Designing a minibinder against ribosomal silencing factor RsfS

How can a small helical protein cover exposed aromatic and aliphatic side chains while accommodating the acidic groups and polar backbone among them? That is the problem posed by this site on the bacterial ribosomal silencing factor RsfS. Every structure and every effect on binding described here is computed, and none is measured.

Target sequence: MDRGQEKAISAAQAAARKKALDVTVLDVKGIFPAADYFVICSGRNANHLAAIAREVEDEIRKSRDGYFKREGIPESGWVLLDCGDVVVHIFSQEARAFYDLESLWGDSRVIFQSF

Starting binder, 94 residues: SLKEDARRIMKKYGVSEEEAEKVLDRFLDIVEKYPPEEAFKKMREVAIESGVDPKELLFVMLYLAKKKGVPSLKTKAILILLQKIYKQLERENQ

Folding the sequences together gives this model.
Amino acid sequence: MDRGQEKAISAAQAAARKKALDVTVLDVKGIFPAADYFVICSGRNANHLAAIAREVEDEIRKSRDGYFKREGIPESGWVLLDCGDVVVHIFSQEARAFYDLESLWGDSRVIFQSF
Amino acid sequence: SLKEDARRIMKKYGVSEEEAEKVLDRFLDIVEKYPPEEAFKKMREVAIESGVDPKELLFVMLYLAKKKGVPSLKTKAILILLQKIYKQLERENQ
């Protein structure tokens, strides 16, 4: 397991601990030109998105290269944590359904999925 | 490399870097002003007007967005919407 994959799974587990919905990690290496891994999850409302974002950020800070840049706001329905090779997408349920990242790259491999 | 790919695509379609930068600026304005469904419709029109296949336009937009220091969220939104446009147009041509 490479360091990007470990970081992506750790971020996904943090999101799941905060009860994020449908937490999924996609391996997009060689498929999407701007990242190696997507962590995709959703929350029930803006406060939940904020809580998920904070938990994931705290988890990323524990990593050896704990760099991230937060973009977007919970009220917009899309918070993005850009960790370089790993990008975390924290969506409202409505935004997640529209963007539907899982279907856009049909050859991507799912390497983590929560219940 | 991304730079070489973007330049090859621009040459293939006869589009200058300045013309491509204008397309990027229009995409940025659209994603800033409109909710995703309306942004999709407006970007589709701009992409068709550009004459560049959206799948290839994606690489040009990524290159220019990186060169201009466009925030990651806006860059990702543009690339994702271009991919959705490409898939829609592909289905329409079947």

Each design is made from, and compared with, the baseline: the best design so far.

1. What does L62Y do in the binder's fourth helix? It is predicted to bind far better and becomes the baseline. Leucine and tyrosine both rest against target loop residues P33 and A34. The ring may cover them more fully, but the unchanged partners leave the size of the gain unexplained.

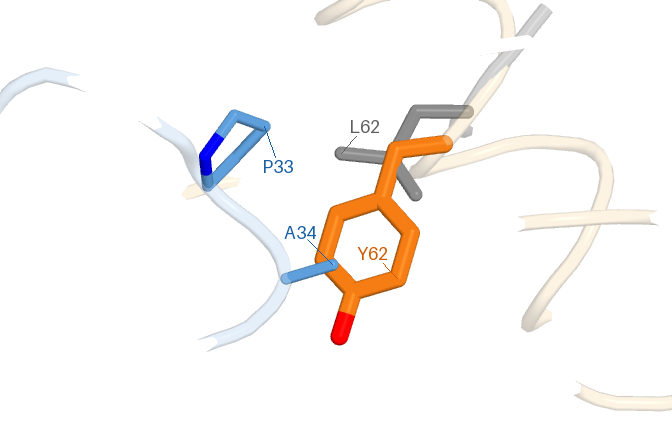
L62Y beside target P33 and A34, with the old side chain gray, the new one orange and target residues blue. The close-ups each come from a single predicted structure, whose polar contacts are dashed; only those that persist from model to model count as bonds in the text.

2. How does A77V fare in the fifth helix? The calculation strongly disfavors it, so alanine stays. Both side chains meet target W78. A plausible inference is that the helix sits too close to this indole ring to take a branched residue comfortably.

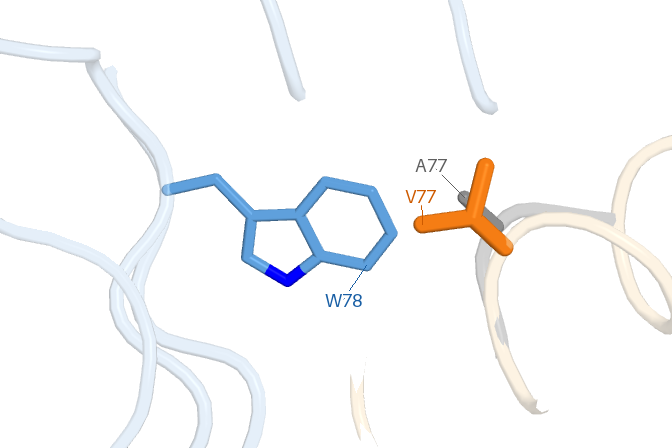
A77V beside target W78.

3. What follows from L79I, in the same helix? Predicted binding is far worse, and leucine is kept. L79 lies against target F32, whereas the isoleucine design cannot be placed reliably on the target. Branching next to the backbone may spoil the fit, but there are no dependable new contacts to check.

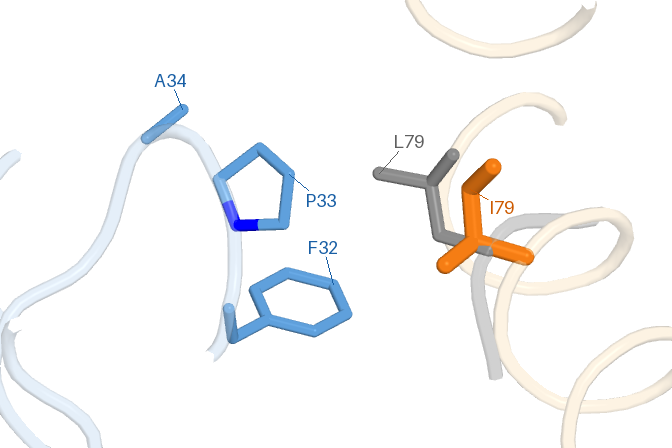
L79I with target F32, P33 and A34.

4. What is the effect of L73N, near the start of that helix? It is predicted to bind worse and is dropped. Leucine touches target E71 and W78 and makes a backbone hydrogen bond to E71. Asparagine leaves W78 and hydrogen-bonds to target R70, E71 and D82 as the binder shifts position. The new polar contacts apparently do not repay the loss of the original hydrophobic fit.

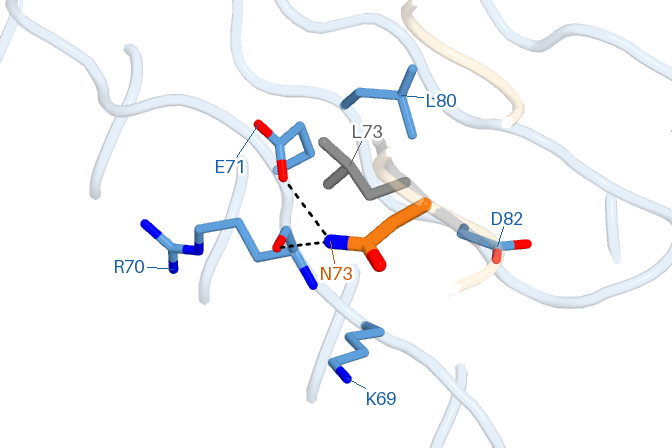
L73N, with the old binder overlaid on the new pose, near target K69, R70, E71, L80 and D82.

5. How does D5R+F40L+F59W compare? The calculation favors it, and all three replacements enter the baseline. In the fourth helix, F59 meets only target P33, while the larger W59 spans G30 through P33. In the third, L40 settles against target F98, which F40 only grazes. In the first, R5 brushes target G30, where D5 has no steady partner. Broader coverage may explain the gain, but no single replacement can be credited.

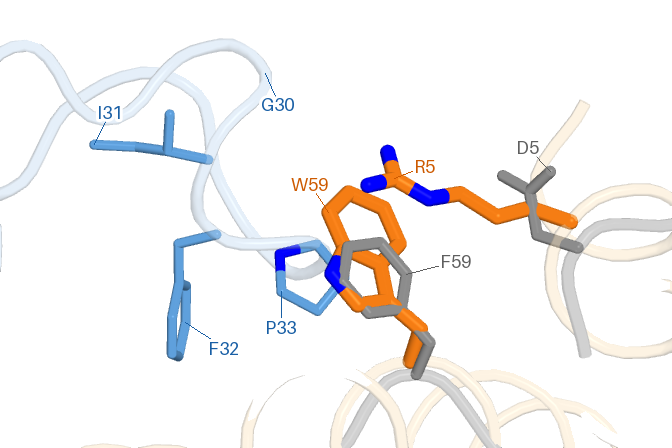
F59W and D5R near target G30, I31, F32 and P33.

6. What happens with Q83K in the fifth helix? The design is predicted to bind far worse, so glutamine remains. Both residues lie against target L104 and W105, but only glutamine hydrogen-bonds to the L104 backbone. Losing that bond while placing a charge beside hydrophobic groups is the likely cost.

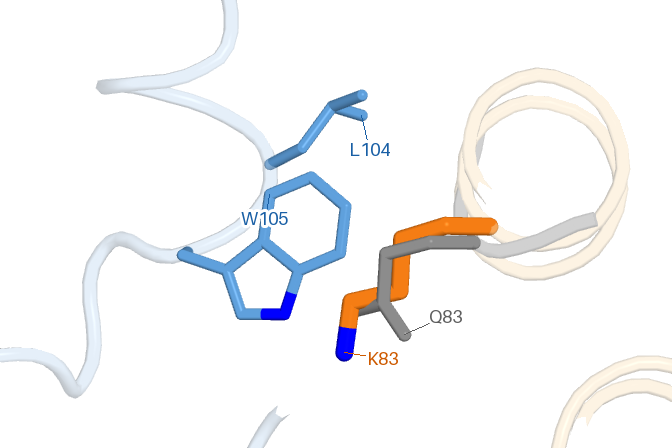
Q83K beside target L104 and W105.

7. What does P71N do in the loop before the fifth helix? Predicted binding is about the same, and the baseline stands. Asparagine makes fuller contact with target E71 than proline does, with no evident benefit.

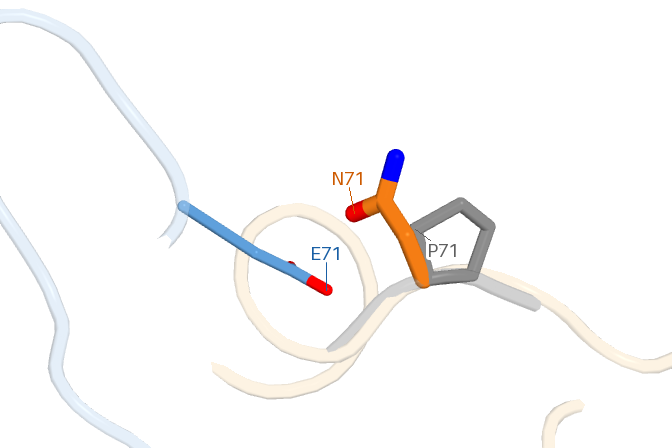
P71N beside target E71.

8. How does K76N fare in the fifth helix? It is predicted to bind better and joins the baseline. Lysine contacts target A34 and L80 and forms a salt bridge with D82. Asparagine gives up the bridge and sits against target L80 and H89. A short, neutral side chain may suit this partly hydrophobic spot because burying a charge can cost more than a salt bridge returns.

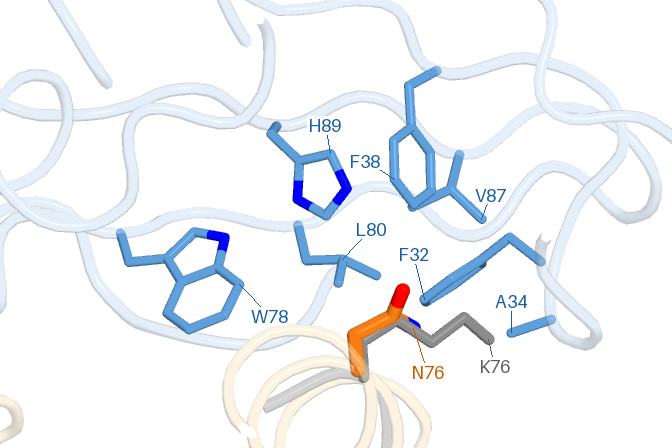
K76N among target F32, A34, F38, W78, L80, V87 and H89.

9. What comes of P36G+P71S+L73F? The calculation finds little difference, and none is carried forward. F73 keeps leucine's contacts, including target W78, and adds G72. G36, in the third helix, largely withdraws from target F98 and Y99, while S71, like proline, only skims target E71. The effects could be individually small or could cancel.

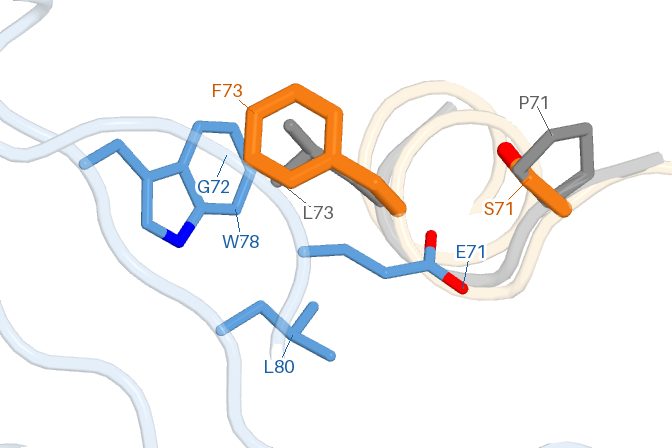
L73F and P71S near target E71, G72, W78 and L80.

10. What does N76D change? It is disfavored by the calculation, so asparagine stays. Aspartate keeps target L80 but exchanges H89 for F32. Since the two side chains are similar in size, charge is the likely problem: the carboxylate sits among hydrophobic groups and near acidic target D82. Neutral asparagine thus outranks both charged residues here.

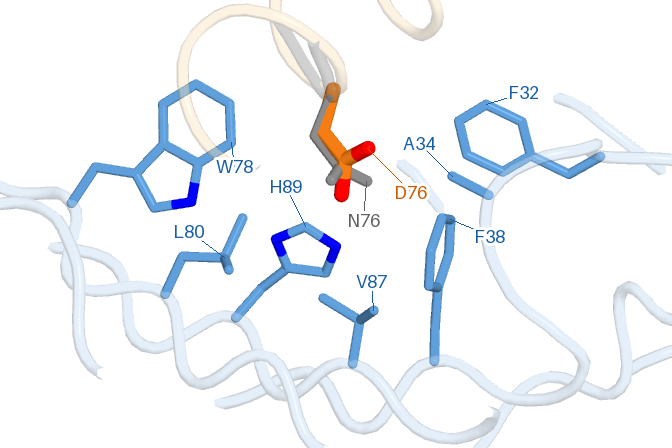
N76D among target F32, A34, F38, W78, L80, V87 and H89.

11. How does K84Q compare, farther along the fifth helix? Predicted binding is essentially unchanged, and lysine is retained. Glutamine no longer leans on target F98, but preserves contact with L104 and the hydrogen bonds to the F98 and Y99 backbone. This suggests that donating those bonds matters more than carrying a charge.

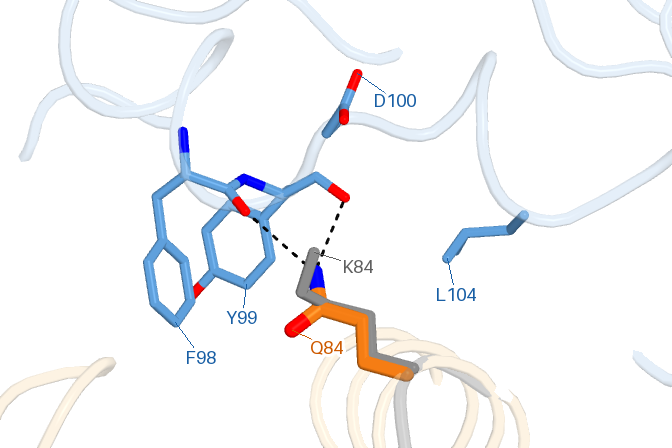
K84Q with target F98, Y99, D100 and L104.

12. What is the result of W59Y? It is predicted to bind about equally well, and the baseline keeps tryptophan. Tyrosine touches only target P33, where tryptophan spans G30 through P33. That wider reach seems dispensable, another reason not to credit W59 alone for design 5.

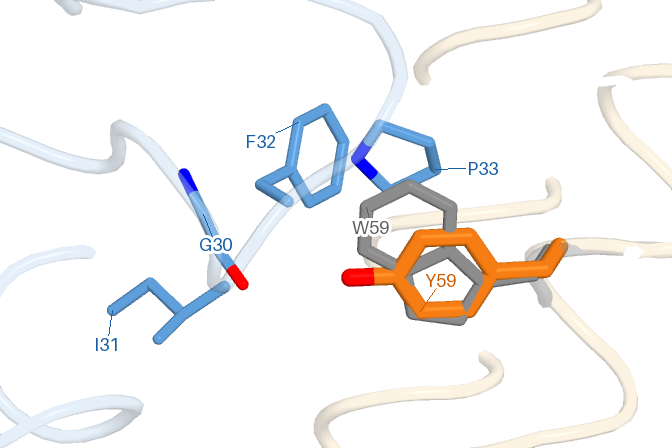
W59Y beside target G30, I31, F32 and P33.

13. What follows from P36M+I80A+Q83I? The calculation disfavors it heavily, and it is discarded. In the fifth helix, I80 nestles among target F32, W78 and L101, whereas alanine scarcely reaches the surface. I83 adds contact with target F32 but lacks glutamine's bond to L104. M36 keeps proline's partners and adds target E94 and A95. A hollowed hydrophobic center and a lost hydrogen bond are plausible causes, though their shares cannot be separated.

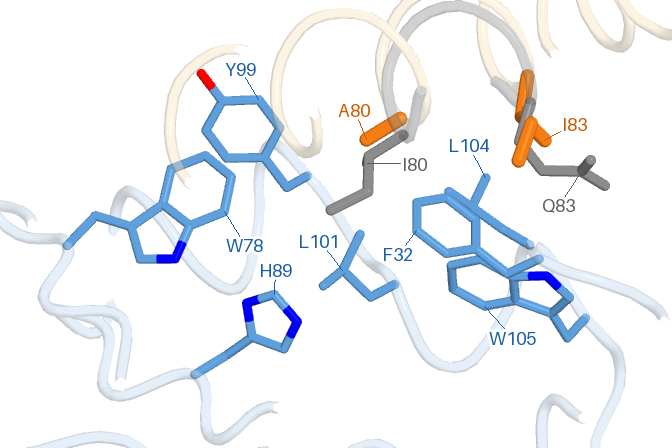
I80A and Q83I among target F32, W78, H89, Y99, L101, L104 and W105.

14. What does P36G do alone? Predicted binding hardly moves, and proline stays. Proline rests on target F98 and Y99, while glycine only brushes F98, and binder L40 also loses hold of that ring. These third-helix contacts appear to contribute little.

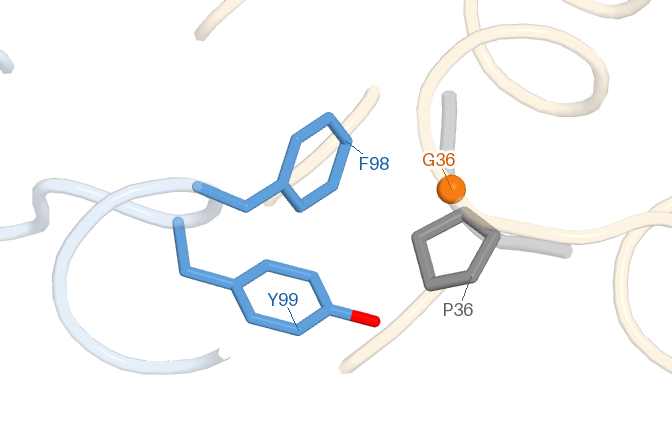
P36G beside target F98 and Y99.

15. How does P36R+Y62M+P71N fare? The calculation rates it about level with the baseline, which is kept. R36 adds target A95 to proline's partners, N71 again meets target E71, and M62 covers target P33 and A34 as tyrosine does. Position 62 may therefore not need a ring, unless the other replacements mask a loss.

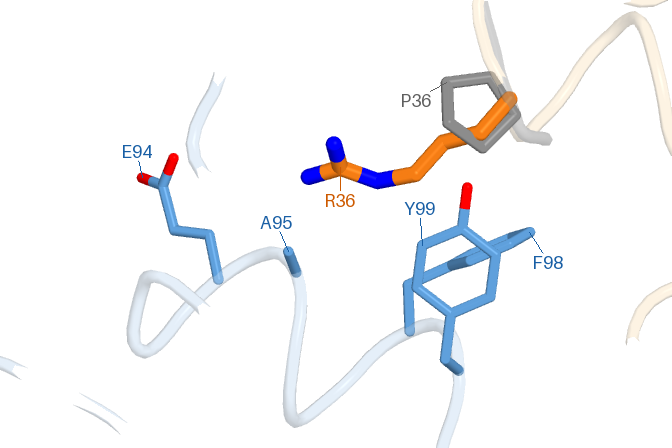
P36R near target E94, A95, F98 and Y99.

16. What happens with L58I+L79E+Q83L? It is predicted to bind worse and is not adopted. In the fourth helix, I58 keeps leucine's contact with target P33. E79 brings a charge against target F32 and P33, where leucine offers F32 a nonpolar partner. L83 stays against target L104 and W105 but loses the backbone hydrogen bond. Either of these last two changes could be costly, but neither is isolated.

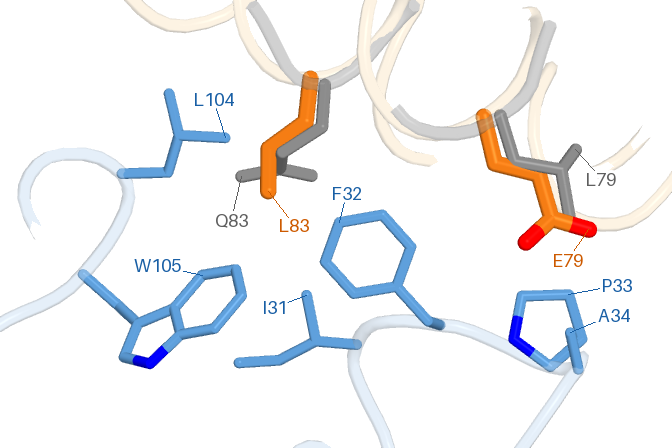
Q83L and L79E with target I31, F32, P33, A34, L104 and W105.

The best overall is design 8, which carries D5R+F40L+F59W+L62Y+K76N and is predicted to bind far better than the start, with a confidently modelled interface.

Final sequence: SLKERARRIMKKYGVSEEEAEKVLDRFLDIVEKYPPEEALKKMREVAIESGVDPKELLWVMYYLAKKKGVPSLKTNAILILLQKIYKQLERENQ

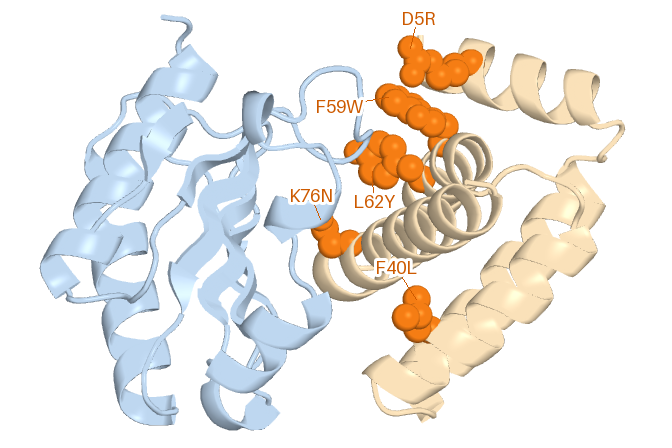
The final complex, with the target pale blue, the binder pale orange and side chains that differ from the start as orange spheres.

What does RsfS want from a binder? The predictions favor a helix laid across its hydrophobic surface: leucine or possibly phenylalanine at binder position 73 and a small alanine at 77 against target W78, leucine at 79 against target F32, and isoleucine at 80 between those rings. They also favor neutral asparagine at 76, glutamine at 83 to bond with the target L104 backbone, and a donor such as lysine or glutamine at 84. On the neighboring helix, tyrosine is much preferred to leucine at 62, over target P33 and A34, and either tryptophan or tyrosine serves at 59. Binder positions 36 and 71 are tolerant.

The predictions argue against branching next to the backbone at 77 or 79, asparagine at 73, either charge at 76, and lysine at 83. With less certainty, because the replacements come in groups, they also discourage shrinking 80, charging 79, or making 83 purely hydrophobic.